Side-chain replacements in a nanobody directed at an HPt domain

The starting design was a nanobody (VHH) of 113 residues, modelled with all three CDR loops against a largely helical face of an HPt domain-containing protein from Eubacteriales. Every structure described here was predicted, and every verdict on binding was computed from those structures rather than measured.

Target sequence: MQRTDRAAFGISDFYEAVGGDLDEVIDRLEDLDMVKENLLDFSEDTAYAELTENLRKNDSKDAFRAAHTLKGICYTFGIGRLGDSAAAICEELRRGAFPTGEMTERLTKEYDLVIRAIGRLRDGR

Starting nanobody: DVQLQASGGGSVQAGGSLRLSCVASQNIFRAGIWGWYRQVPGSQRERVALISRRLTGYAGSVEGRFTISRDNAKNSIYLQMNNLKPEDSAVYYCRATVGDLYWGQGTQVTVSS

In silico complex, binder last:
């Protein structure tokens, strides 16, 4: 039986999957074990759930706070695509508007992508 | 947005101890990597110690002598410095990554032989 060519799913694969830049993350944060720790913890963060719930409730103040929090975490750890979608929503809320359906749909797609990649990172597959 | 206030520097003889503190002006959000760096005039700032929620890391030159710790309730990190050597003399800076990258003002540590 030939050895499989299945490769373990590591932090480099994670950043490729989410469209991030691992070299920039290393340069800024320096310790990849601590970065991985924070990425795994991200799946338990509540900012995304708070954002979607407060948008549903038309609570622009708390939706803004959640969007701003999600944006900040994403940019800190190099999850720029999800961060950009949160930032766009943050801007709409700041100017007194609510995000469009297309904006919230993009947020959900990007979030799901990141959560799946974190799952693979956790499992190594 | 976040201000970091470092304190605890001073003068001590070799073999002595000091404890540095760094306090953030706001509640640190639930993620982040904090650290201590040091700089002597004419040199680049060098990493001394890093701390995350569950992990710590040290420069080889201080491992076993320095201990970094974190108190989330006080939005603070600390650096316990034992068995200090003249080579540890530097301006010490704290750094935090909480959304953005933030630096504190330095605190001088001077170790006389």
């Amino acid at each position: 039986m030939q050895r499989t060519d299945r490769a373990a799913f590591g932090i480099s694969d994670f950043y490729e999957a989410v469209g991030g830049d691992l070299d920039e993350v290393i340069d800024r944060l320096e310790d990849l074990d601590m970065v991985k720790e924070n990425l795994l913890d991200f799946s338990e963060d509540t900012a995304y759930a708070e954002l979607t719930e407060n948008l549903r409730k038309n609570d622009s103040k708390d939706a803004f706070r959640a969007a701003h929090t999600l944006k900040g975490i994403c940019y800190t750890f190099g999850i720029g695509r999800l961060g950009d979608s949160a930032a766009a929503i943050c801007e709409e809320l700041r100017r007194g508007a609510f995000p469009t359906g297309e904006m919230t749909e993009r947020l959900t797609k990007e979030y799901d992508l990141v959560i799946r990649a974190i799952g693979r990172l956790r499992d190594g597959r | 947005d976040v201000q970091l206030q470092a304190s605890g520097g001073g003068s001590v003889q070799a073999g002595g101890s000091l404890r540095l503190s760094c306090v953030a002006s706001q509640n640190i959000f639930r993620a982040g990597i904090w650290g201590w760096y040091r700089q002597v005039p004419g040199s680049q700032r060098e990493r001394v110690a890093l701390i995350s929620r569950r992990l710590t890391g040290y420069a080889g030159s201080v491992e076993g002598r320095f201990t970094i710790s974190r108190d989330n309730a006080k939005n603070s990190i600390y650096l316990q410095m034992n068995n200090l050597k003249p080579e540890d003399s530097a301006v010490y800076y704290c750094r935090a990554t909480v959304g953005d990258l933030y630096w504190g003002q330095g605190t001088q540590v001077t170790v006389s032989s």

Residues are numbered sequentially along each chain, not by an antibody scheme. In CDR1, A31 and I33 lay against target F77, with I33 also reaching target L29 and M34, while R30 paired with target D45. In CDR2, L50, S52 and L55 gathered around target M34, and R53 and R54 faced the acidic patch formed by target E37 and D41. CDR3 placed T97 on target L29 and made hydrogen bonds from R95 to the backbone of target R28 and from the G99 backbone to target T76.

The first round combined S52->I with G99->A and was predicted to destabilize the complex severely. S52 had rested on target M34 and hydrogen-bonded to target E37. Isoleucine is bulkier and lacks the hydroxyl, while alanine may restrict the backbone shape that let G99 bond to target T76. The variant could not be placed reliably on the target, so either explanation remained conjecture, and the starting design was kept.

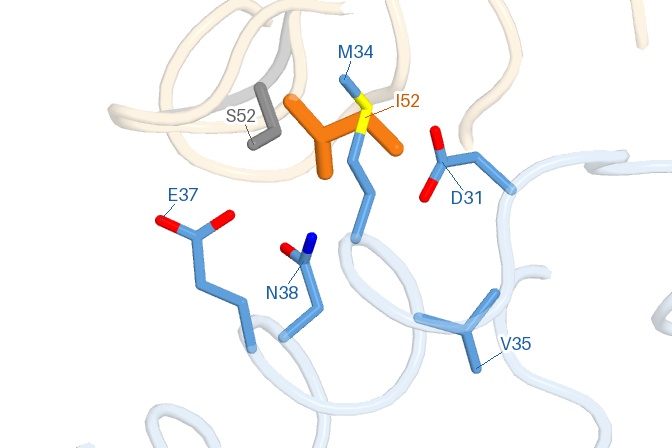
S52->I laid onto the earlier pose near target M34, E37 and N38, with the old side chain in gray, the new one in orange and target residues in blue. Throughout, dashed lines are the polar contacts of just the one model drawn; only those that persist from model to model count as bonds in the text.

The second round made the replacement A31->L in CDR1, which was predicted to stabilize the complex greatly. Alanine had touched target F77, whereas leucine lay against target D41, F42, D45 and I73. The longer nonpolar side chain probably buried more surface around target F42 and I73. That apparently outweighed two losses elsewhere, the packing of binder R53 against target D41 and the salt bridge from binder R95 to target E30. This variant became the current lead.

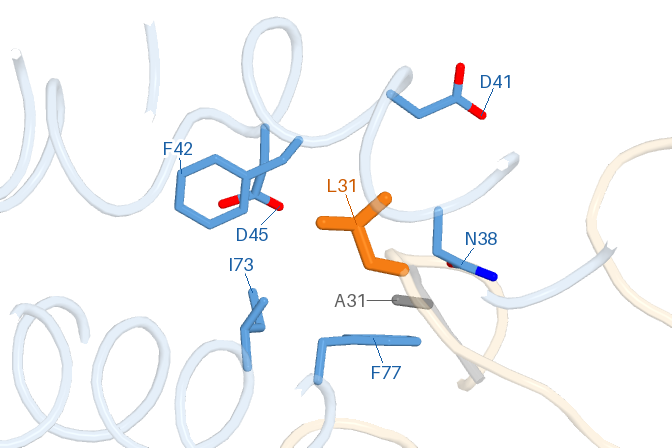
A31->L among target D41, F42, D45, I73 and F77.

Round three changed the same position with L31->E, and strong destabilization was predicted. Of leucine's packing partners, glutamate kept only target I73, and it brought a negative charge close to target D45. Repulsion and lost nonpolar contact were the likely causes. The backbone hydrogen bond from binder G32 to target N38 also disappeared, and leucine was retained.

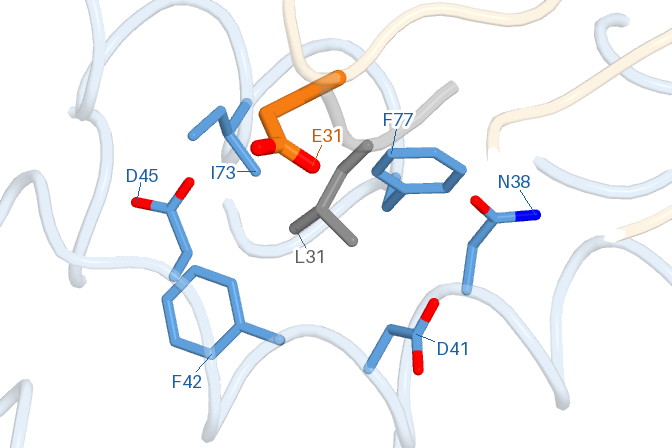
L31->E beside target D41, F42, D45 and I73.

In round four, R54->W in CDR2 was predicted to destabilize the complex markedly. The arginine had formed salt bridges with target E37 and D41, and its backbone had bonded to the former. A neutral, rigid tryptophan cannot supply that charge pairing, a plausible reason why no dependable binding arrangement emerged.

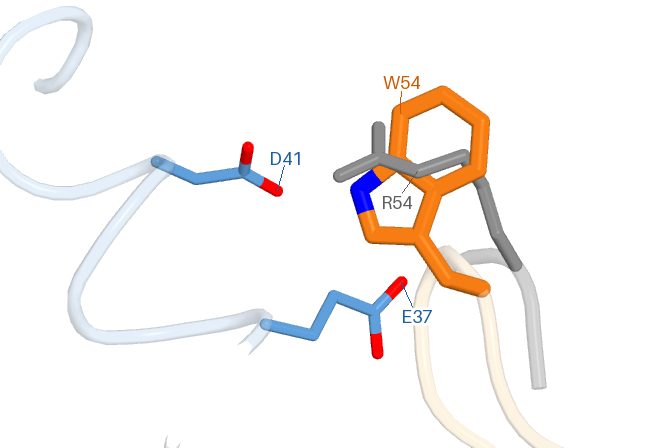
R54->W laid onto the earlier pose, with target E37 and D41.

Round five paired R30->D with I33->V, for a large predicted loss of stability. In the current lead, R30 formed salt bridges with target D45 and E50, hydrogen-bonded to target T46 and lay on target T69. Binder I33 sat among target L29, M34, V35 and F77. The replacements reversed a charge and shortened a hydrophobic side chain, either of which could have unsettled this pose, but the variant's position was too uncertain to tell.

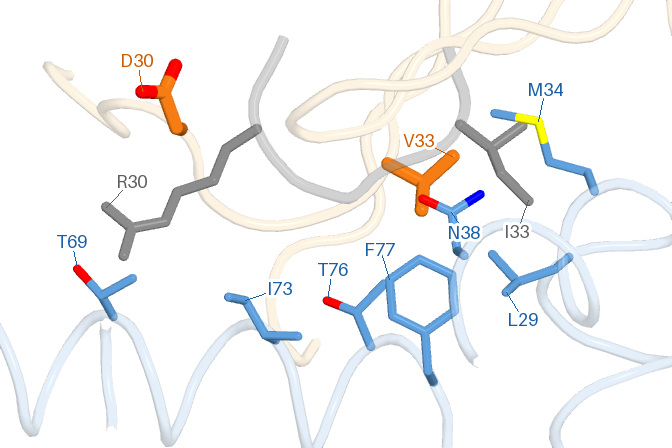
R30->D and I33->V with target L29, M34, T69 and F77.

The same positions became R30->Y and I33->H in round six, and the complex was predicted to be far less stable. Again no trustworthy pose was found. Tyrosine would forfeit the arginine's salt bridges, and histidine would put a polar ring into the hydrophobic patch around target L29 and F77, although the two effects could not be separated.

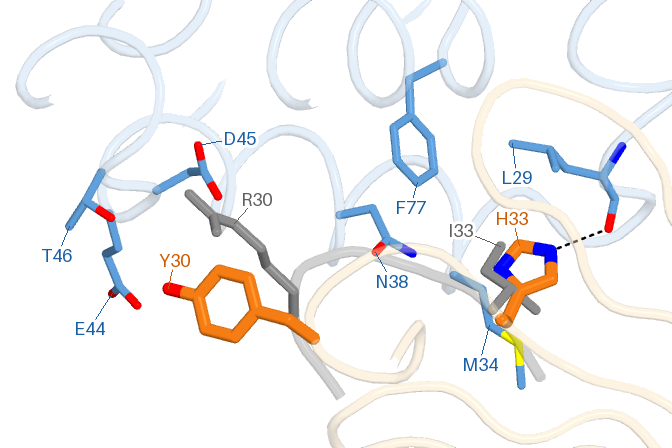
R30->Y and I33->H with target L29, M34, D45, T46 and F77.

Round seven tested S52->I with G99->S. This pair was predicted to destabilize the complex heavily, and it left the nanobody's placement unresolved. As in the first round, the hydrogen bonds to target E37 and T76 were at stake. The shared isoleucine was a natural suspect, but both variants had also given up G99.

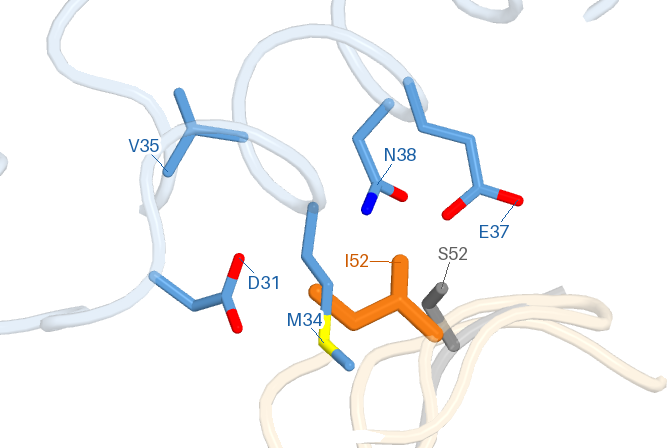
S52->I laid onto the earlier pose beside target D31, M34, V35, E37 and N38.

In round eight, D100->E in CDR3 left predicted stability essentially unchanged. Both side chains only grazed target T76, so an extra methylene with the same charge presumably mattered little at this edge of the interface. The current lead kept its aspartate.

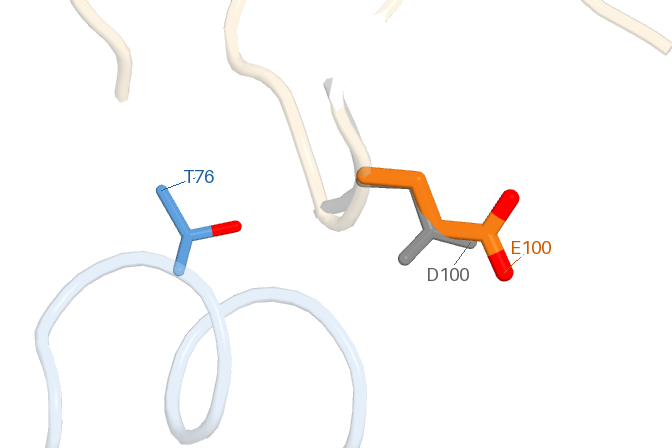
D100->E next to target T76.

Round nine introduced G57->S in CDR2 and V98->D in CDR3, which together were predicted to stabilize the complex. Where glycine had merely brushed target M34, serine made a hydrogen bond to target D31. V98 had lacked any consistent contact, and its aspartate successor just reached target T76. Binder T97 also settled against target T76, while binder R30 lost its salt bridge to target E50. The new hydrogen bond was an attractive explanation, though neither replacement was tested alone. Both were carried forward.

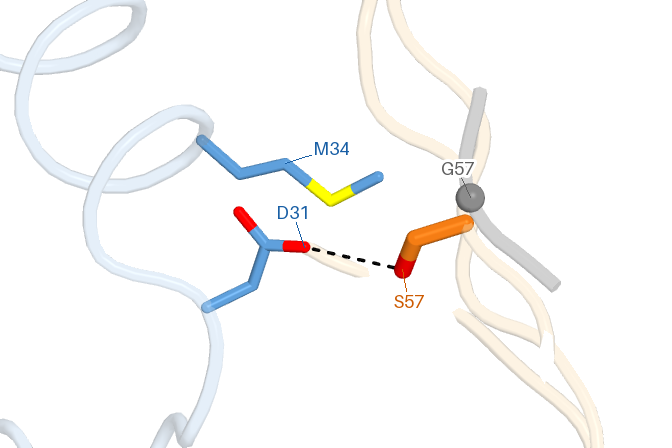
G57->S with target D31 and M34.

Round ten brought together R30->D, G32->P and I33->V in CDR1. The set was predicted to stabilize the complex and gave the new current lead, in a shifted pose. Binder D30 kept only a glancing contact with target T69. P32 exchanged glycine's backbone hydrogen bond to target N38 for packing against target G72 and I73, where the absence of a side chain on the target glycine probably left room for the ring. V33 stayed on target L29, M34 and F77, trading target V35 for T76.

With the shift, binder F29 came to lie on target F64 and H68, and framework R47 packed against target D31, while binder L31 left target F42, D45 and I73. R30->D and I33->V had fared badly in round five, which suggested that proline allowed a pose in which they were tolerated. The replacements from round nine were also present now, however, so proline could not take sole credit.

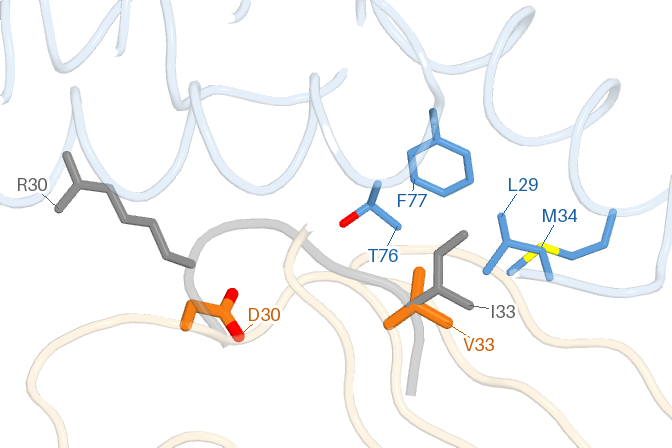
R30->D and I33->V, with the old binder laid onto the new pose near target L29, M34, T76 and F77.

For S57->P with D98->S, in round eleven, the prediction was a sharply destabilized complex. Proline still lay on target M34 but could not replace serine's hydrogen bond to target D31. Binder position 98 remained marginal, losing a faint contact with target Y75. Binder V33 also came away from target M34, and binder R53 from target I73. New contacts, including a hydrogen bond from framework Y37 to target E30, evidently did not compensate.

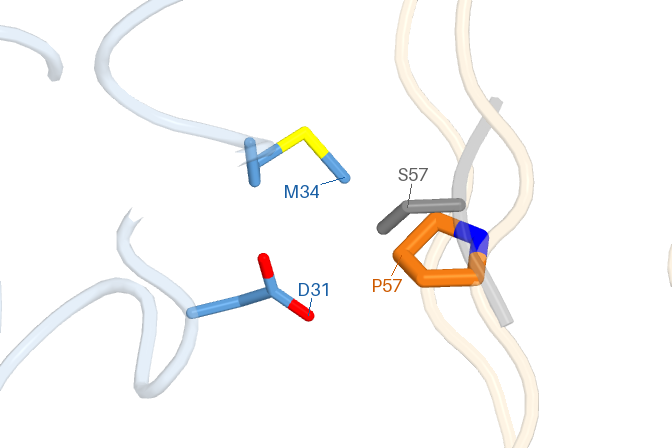
S57->P with target D31 and M34.

Round twelve altered CDR2 with R54->S, T56->R and S57->K, and was predicted to destabilize the complex. S54 hydrogen-bonded to target N38, but the arginine's salt bridge to target D41 and its packing against target E44 were gone. R56 found no lasting partner, where threonine had skimmed target E37. K57 formed salt bridges with target D31 and D33 in place of serine's hydrogen bond and contact with target M34. The loss at binder position 54 may have outweighed this new pairing, and none of the replacements was kept.

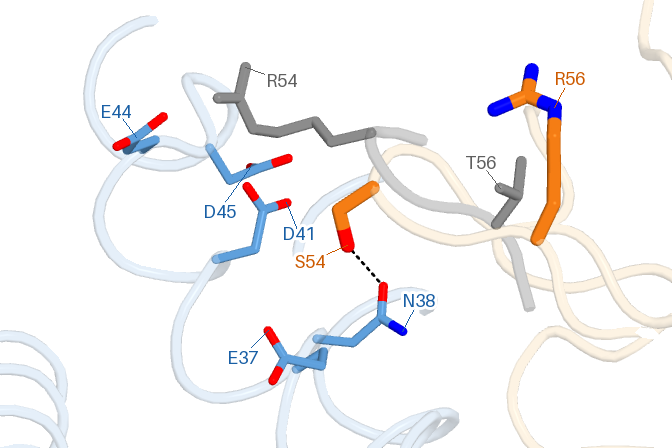
R54->S and T56->R near target E37, N38, D41 and E44.

In round thirteen, P32->L and S57->P were predicted to destabilize the complex greatly. No reliable pose was available to explain this. Leucine may have fitted poorly where the compact proline met target G72 and I73, and proline at binder position 57 again removed the hydroxyl that had bonded to target D31.

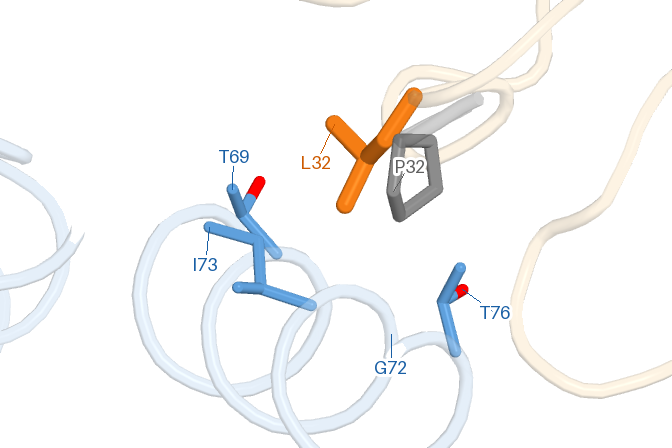
P32->L with target T69, G72, I73 and T76.

Round fourteen placed G99->Y and L101->F in CDR3, and predicted stability fell steeply. Tyrosine lay against target R28 and Y75, and phenylalanine made fuller contact with target R28 than leucine had. However, the backbone hydrogen bonds from G99 to target R28 and T76 were lost, as was the packing of binder T97 against target R28. Added aromatic surface seemed a poor exchange for a closely held backbone.

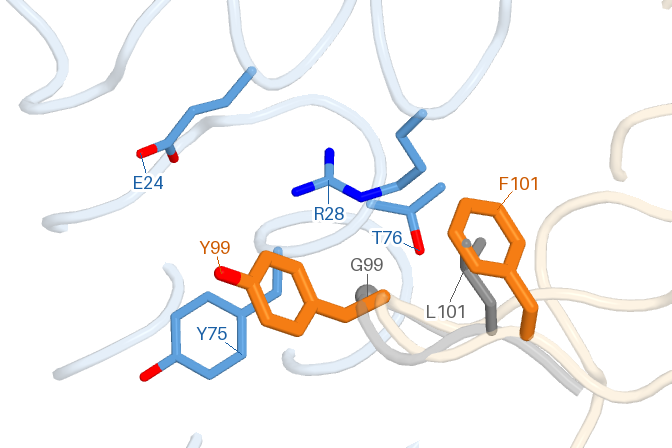
G99->Y and L101->F with target E24, R28, Y75 and T76.

The single replacement L55->V in CDR2, made in round fifteen, was predicted to destabilize the complex. Leucine had stretched along target E37, N38 and D41. Valine kept the first two and touched target M34, but no longer reached target D41, and neighbouring binder R54 lost contact with target E44. The shorter, beta-branched side chain probably covered this helix less well.

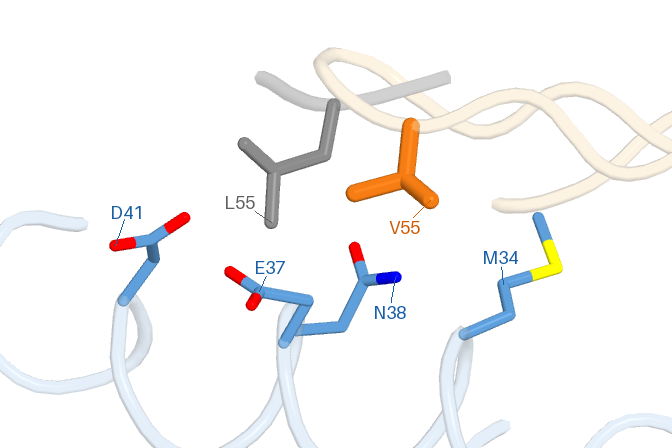
L55->V against target M34, E37, N38 and D41.

Round sixteen combined I28->L and F29->I in CDR1 with D98->R in CDR3, and a large destabilization was predicted. Binder position 28 lost its faint contact with target R65. I29 only brushed target R65 and T69, abandoning phenylalanine's seat on target F64 and H68, while binder R98 now lay against that histidine. Loss of the aromatic packing was a likely contributor, although the charge reversal at position 98 could also have mattered.

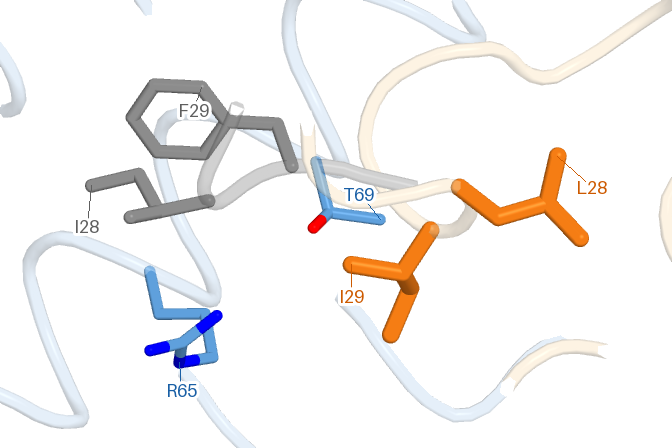
I28->L and F29->I, with the old binder laid onto the new pose near target R65 and T69.

The best design overall was therefore that of round ten, carrying R30->D, A31->L, G32->P, I33->V, G57->S and V98->D. Its interface was modelled with confidence, and its complex was predicted to be far more stable than the starting one.

Final nanobody: DVQLQASGGGSVQAGGSLRLSCVASQNIFDLPVWGWYRQVPGSQRERVALISRRLTSYAGSVEGRFTISRDNAKNSIYLQMNNLKPEDSAVYYCRATDGDLYWGQGTQVTVSS

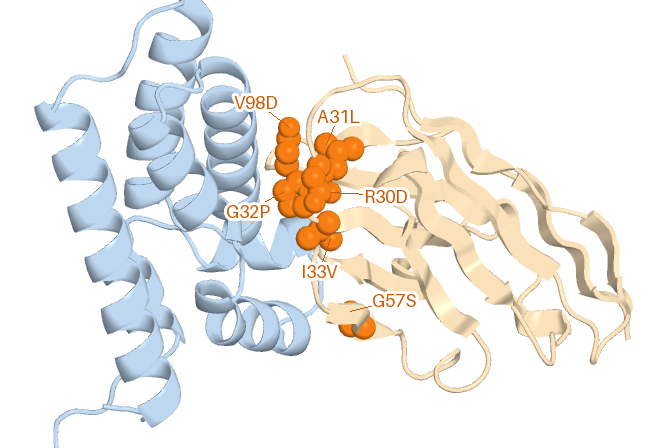
The whole final complex, with the target in pale blue, the binder in pale orange and the side chains that differ from the start as orange spheres.

Taken together, the predictions favored a binder that covered this target's nonpolar patches with CDR1: an aromatic F29 on target F64 and H68, a compact P32 on target G72 and I73, and an aliphatic residue at 33 among target L29, M34 and F77. Leucine at binder position 31 was strongly favored in the earlier pose, though its role after the shift was unclear. Opposite the acidic surface, the favored design set R47, R53 and R54 against target D31, D45 and D41 respectively, with L55 along the helix and the small hydroxyl residues S52 and S57 bonding to target N38 and D31. In CDR3, R95 and T97 held target R28, and G99 brought its backbone to target R28 and T76.

Single replacements argued against an acid at binder position 31 or tryptophan at 54 in the earlier pose, and against valine at 55 in the later one. Less certainly, because they came in combinations, the predictions also disfavored isoleucine at 52, proline at 57, histidine at 33, the loss of F29 or P32, and each side chain tried at 99.